Side-chain swaps in an antibody Fv designed against ribosomal protein uL29

Target, gammaproteobacterial large ribosomal subunit protein uL29: MNKKELRNLSVELLKEETFKLGQEKFKLEAQHATHQLTATHRLRAVRRLLARSLTILHENMGQKI

Starting Fv: VH: EVQLVQSGAEVKKPGSSVKVSCKASGYTFAFSAISWVRQAPGQGLEWMGEIVPALDEPYYAQKFQGRVTITADESTSTAYMELSSLRSEDTAVYYCARAKLASPYLDYWGQGTLVTVSS VL: NFMLTQPHSVSESPGKTVTISCTRSSGSFNRDNVQWYQQRPGSAPTTVIYRASNRPSGVPDRFSGSIDSSSNSASLTISGLKTEDEADYYCQSDGNSDNGLVFGGGTKLTVL

The site is largely helical, including target Glu17 to Gln31 and Thr40 to Ser53, with a loop between them. Binder residues are marked HC (heavy chain) or LC (light chain), and unmarked residues belong to the target. Numbering runs sequentially along each chain. All structures and outcomes here are computed predictions, not experimental findings. Each variant is built on and compared with the reference, the best design so far, initially the starting Fv.

1. With arginine in place of HC Thr28 and tyrosine in place of HC Ala54, the variant ranks lower. In the reference, HC Thr28 lies against Leu9 and hydrogen-bonds to Glu17, while HC Ala54 makes a backbone hydrogen bond with Arg52. The variant cannot be placed reliably, so crowding by the larger side chains is only a conjecture.

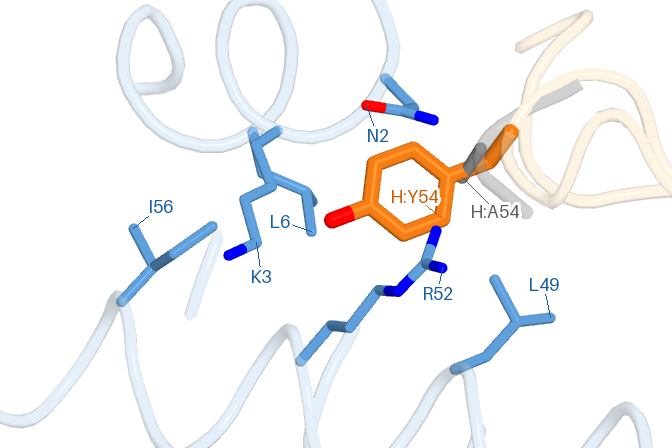
Tyrosine in place of HC Ala54 near Leu6, Leu49 and Arg52, with the old side chain gray, the new orange and target residues blue. Throughout, dashed lines are the polar contacts of just the one model drawn; the text goes by what most predictions agree on, which may be fewer bonds.

2. Aspartate in place of HC Glu57 and glutamine in place of LC Gly100 leave the rank about level. The shorter acid keeps the salt bridge to Arg48 and adds Arg44, suggesting that either acid suits this basic patch. LC position 100 makes no lasting contact either way.

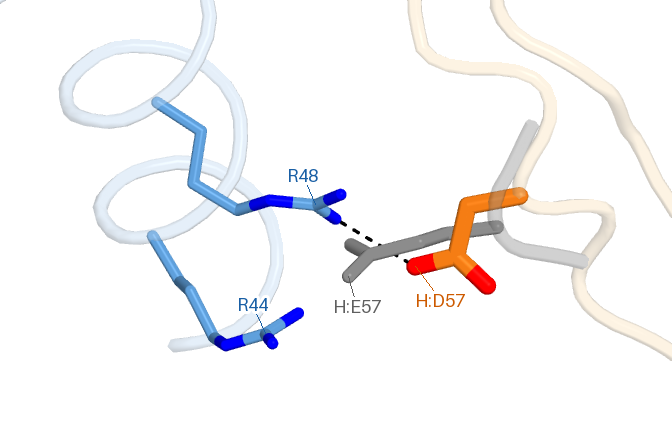
Aspartate in place of HC Glu57, with Arg44 and Arg48.

3. Glycine in place of HC Asp56, arginine in place of HC Lys100 and serine in place of HC Pro104 make little difference. The arginine retains lysine's backbone hydrogen bond with Arg42, and the other positions at most graze the target.

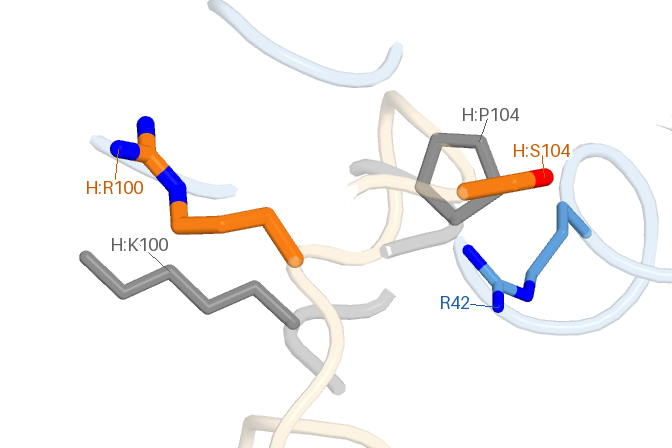
Arginine and serine in place of HC Lys100 and HC Pro104, with Arg42.

4. Tyrosine in place of HC Glu50, with histidine in place of HC Ala99, is expected to hurt. HC Glu50 hydrogen-bonds to His41 and pairs with Arg42, which HC Ala99 brushes. No dependable pose emerges, plausibly because Arg42 loses its countercharge and faces added bulk.

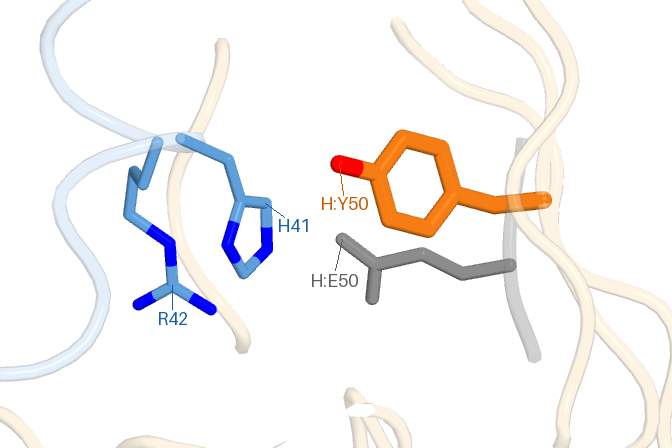
Tyrosine in place of HC Glu50, with His41 and Arg42.

5. A variant with arginine in place of HC Ala54, tyrosine in place of HC Glu57 and leucine in place of HC Tyr59 is inferior by the score. The original residues engage Arg52, Arg48 and His41, respectively. The new arrangement is uncertain, but a more positive CDR-H2 probably suits this arginine-rich helix poorly.

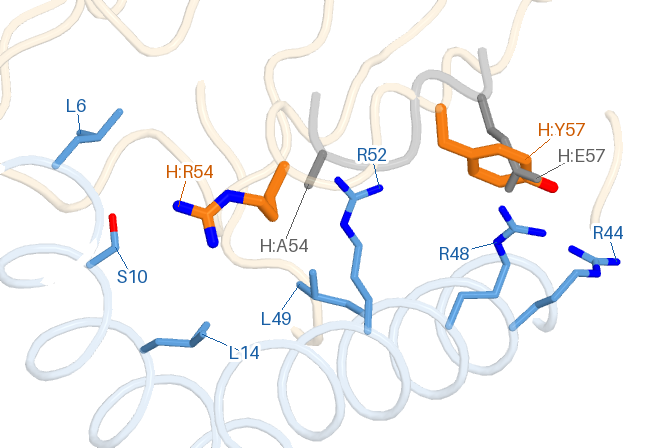
Arginine and tyrosine in place of HC Ala54 and HC Glu57, near Arg44, Arg48 and Arg52.

6. Alanine in place of HC Pro58 and leucine in place of HC Tyr105 are roughly neutral. Neither position touches the target consistently, before or after. The starting Fv remains the reference.

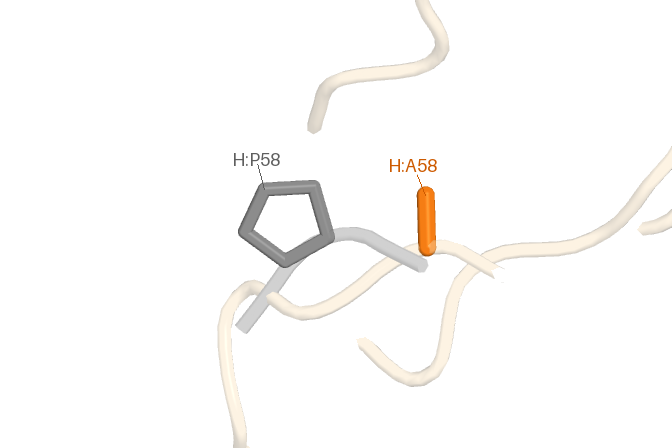
Alanine in place of HC Pro58, with no target residue close enough to draw.

7. With glycine in place of HC Ala54, glutamate in place of HC Pro104 and glutamine in place of LC Asp94, the variant ranks higher and becomes the reference. The glycine preserves the backbone bond with Arg52, and the glutamine rests against Ala39. The glutamate only skims Gln31 and Thr38, but HC Leu101 and HC Ala102 gain backbone hydrogen bonds to Glu24. Removing proline may let CDR-H3 settle, although no swap can be credited alone.

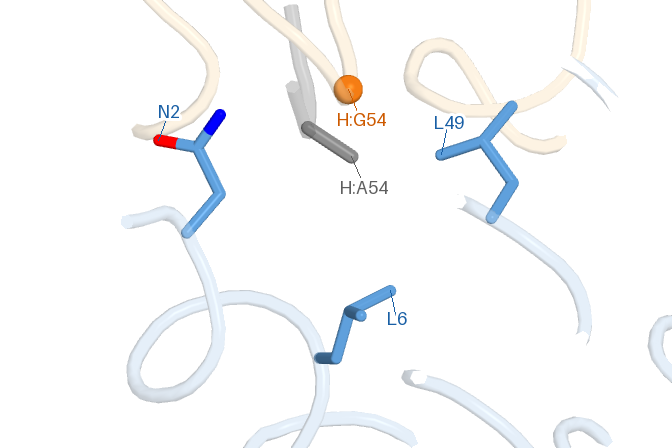
Glycine in place of HC Ala54, near Asn2, Leu6 and Leu49.

8. Aspartate in place of HC Glu57, glutamine in place of HC Leu101 and phenylalanine in place of LC Ser97 rank far lower. Phenylalanine lacks the hydroxyl that bonded to Thr40 and His41, and glutamine sets a polar group against Val46. The binder moves, losing the HC Glu50 bridge to Arg42 and backbone bonds to Glu24. Since variant 2 tolerates the aspartate, the other swaps are likelier causes.

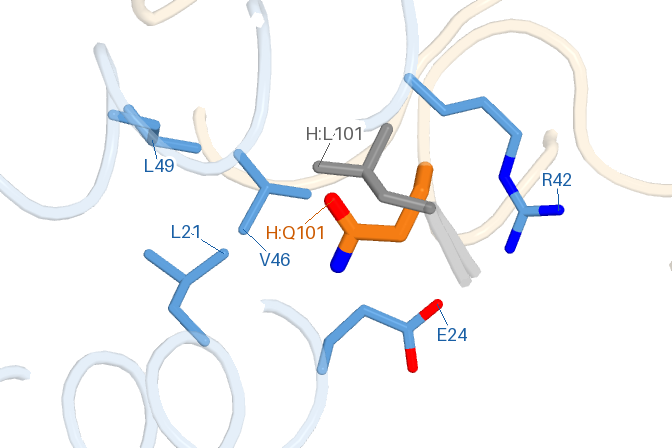
Glutamine in place of HC Leu101, near Leu21, Glu24 and Val46.

9. Glycine in place of HC Glu104 and valine in place of LC Asn30 are together inferior by the score. The valine meets Gln36 and new hydrogen bonds form elsewhere, but HC Ser103 loses its backbone bond with Arg42. Glycine may loosen the loop, though the contacts give no clear explanation.

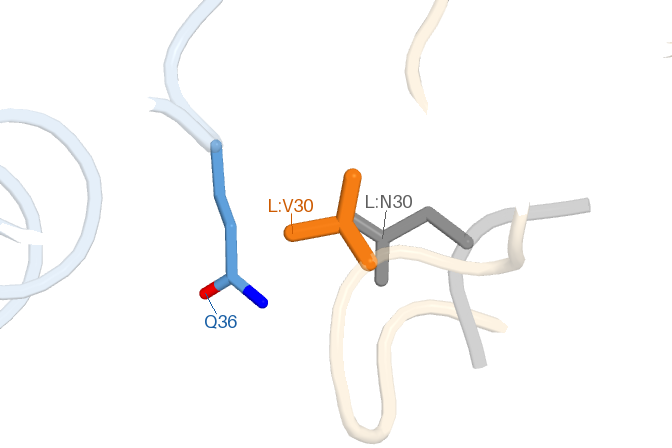
Valine in place of LC Asn30, with Gln36.

10. Glutamate in place of HC Ala99 and lysine in place of HC Ala102 are expected to hurt greatly. HC Ala102 nestles among Glu24, Lys27 and Leu28, where lysine may be too long and be repelled by Lys27. Without a trustworthy pose, this remains an inference.

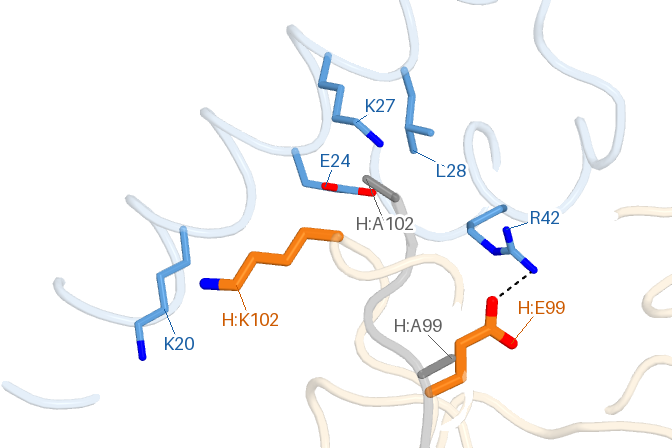
Glutamate and lysine in place of HC Ala99 and HC Ala102, near Glu24, Lys27 and Arg42.

11. Glycine in place of HC Leu101 and proline in place of HC Ala102 lower the rank. Both backbone bonds to Glu24 disappear, consistent with proline having no amide hydrogen to donate. The proline moves onto Leu21 and Val46, the glycine holds no stable contact, and HC Glu104 approaches the like-charged Glu24.

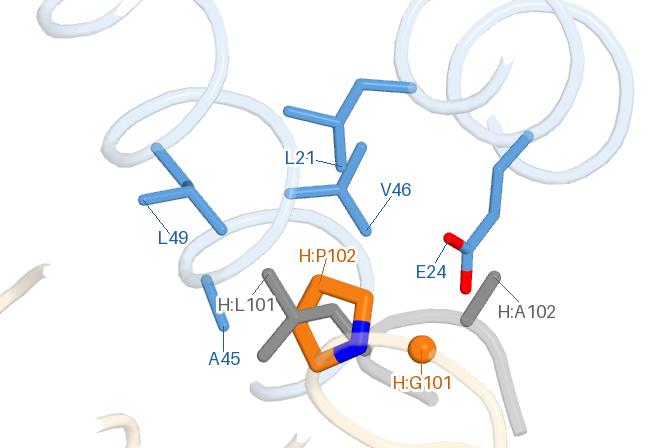
Glycine and proline in place of HC Leu101 and HC Ala102, near Leu21, Glu24 and Val46, with the old binder overlaid on the new pose.

12. Alanine in place of HC Gly54, glycine in place of HC Ala102 and aspartate in place of LC Asn30 give a lower-ranking variant. The restored alanine touches Met1 and Leu49, and the aspartate meets Gln36. HC Gly102, however, scarcely reaches Glu24, Lys27 and Leu28, so the missing methyl may outweigh those gains.

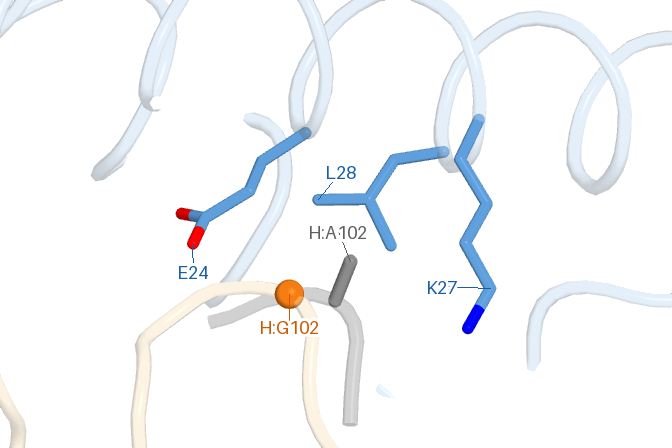
Glycine in place of HC Ala102, with Glu24, Lys27 and Leu28.

13. With arginine in place of HC Lys100 and glutamate in place of HC Ser103, the variant is superior by the score and becomes the reference. Arginine adds a salt bridge to Glu24 and glutamate adds one to Lys27, while both keep their backbone bonds with Arg42. The same arginine forms no bridge in variant 3, so its value may depend on the surrounding loop.

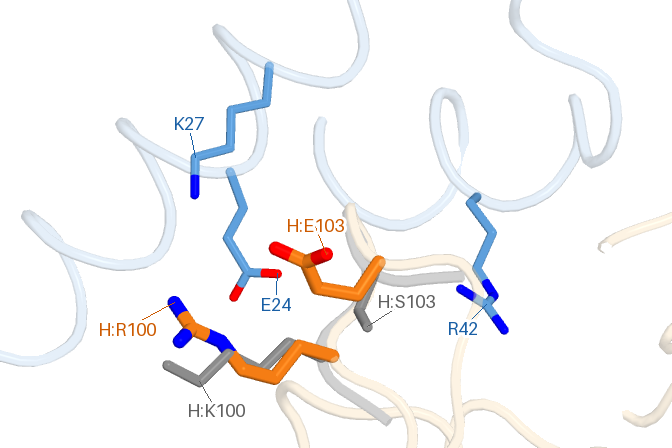
Arginine and glutamate in place of HC Lys100 and HC Ser103, with Glu24, Lys27 and Arg42.

14. Tryptophan in place of HC Phe29, aspartate in place of HC Leu55 and aspartate in place of HC Glu103 are markedly inferior by the score. The tryptophan retains a backbone bond to Glu5. HC Asp55 trades leucine's packing against Ala45, Arg48 and Leu49 for a bridge to Arg44, while HC Asp103, perhaps too short, loses Lys27 and Arg42. The binder also repositions, breaking hydrogen bonds with Glu17 and Arg52.

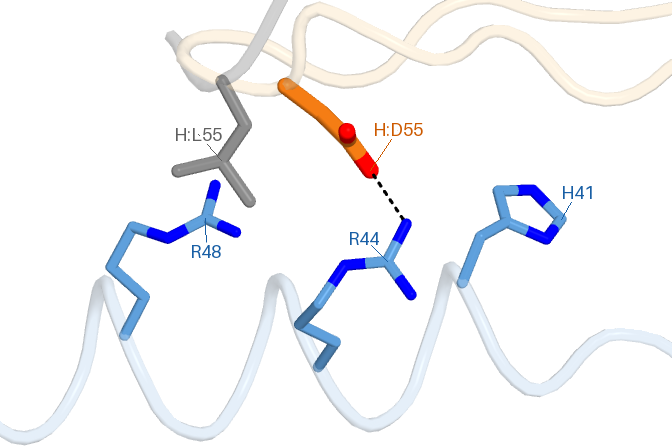
Aspartate in place of HC Leu55, near His41, Arg44 and Arg48, with the old binder overlaid on the new pose.

15. Leucine in place of HC Val52, proline in place of HC Ala102 and valine in place of LC Ser97 rank much lower. Leucine extends its packing from Ala45 to Leu49, but proline forfeits the backbone bond to Glu24, and valine cannot hydrogen-bond to His41. HC Arg100 also loses its bonds with Glu24 and Arg42. Extra packing apparently does not offset these polar losses.

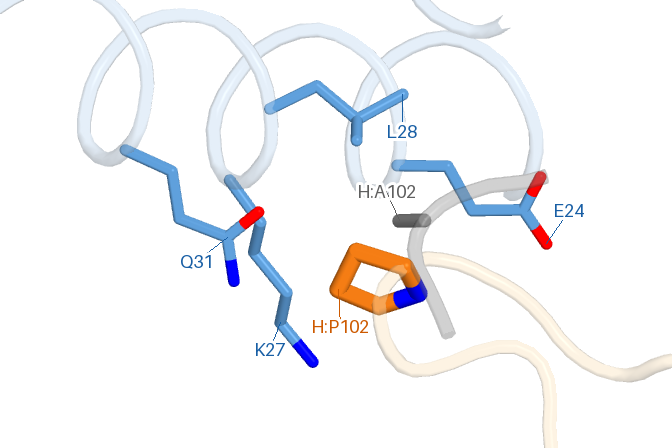
Proline in place of HC Ala102, near Glu24, Lys27 and Leu28.

Variant 13 is the best overall, carrying HC Gly54, HC Arg100, HC Glu103, HC Glu104 and LC Gln94. It ranks far higher than the starting Fv, and its interface is predicted with moderate confidence.

Final Fv: VH: EVQLVQSGAEVKKPGSSVKVSCKASGYTFAFSAISWVRQAPGQGLEWMGEIVPGLDEPYYAQKFQGRVTITADESTSTAYMELSSLRSEDTAVYYCARARLAEEYLDYWGQGTLVTVSS VL: NFMLTQPHSVSESPGKTVTISCTRSSGSFNRDNVQWYQQRPGSAPTTVIYRASNRPSGVPDRFSGSIDSSSNSASLTISGLKTEDEADYYCQSQGNSDNGLVFGGGTKLTVL

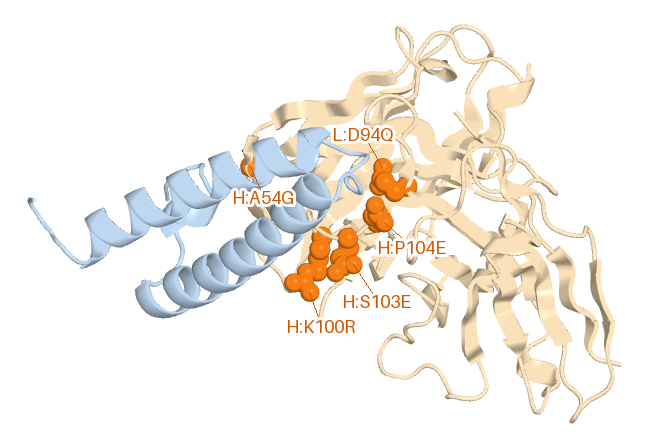
The final complex, with the target pale blue, the binder pale orange and side chains that differ from the start as orange spheres.

Because the swaps come in groups, preferences at single positions are inferred. The predictions favor a CDR-H3 that matches the target's charges, with HC Arg100 facing Glu24 and HC Glu103 facing Lys27. Between them, hydrophobic HC Leu101 covers Val46 and small HC Ala102 fits against Leu28, both bonding to Glu24 through their backbones. Along the basic helix, they favor acids at HC 50 and HC 57, a minimal residue at HC 54 and a hydroxyl at LC 97 for His41, with nonpolar HC Phe31 and HC Leu55 around Leu49. They disfavor bulk at HC 54, proline, glycine or lysine at HC 102, polar replacements for the two leucines, and nonpolar replacements for LC Ser97.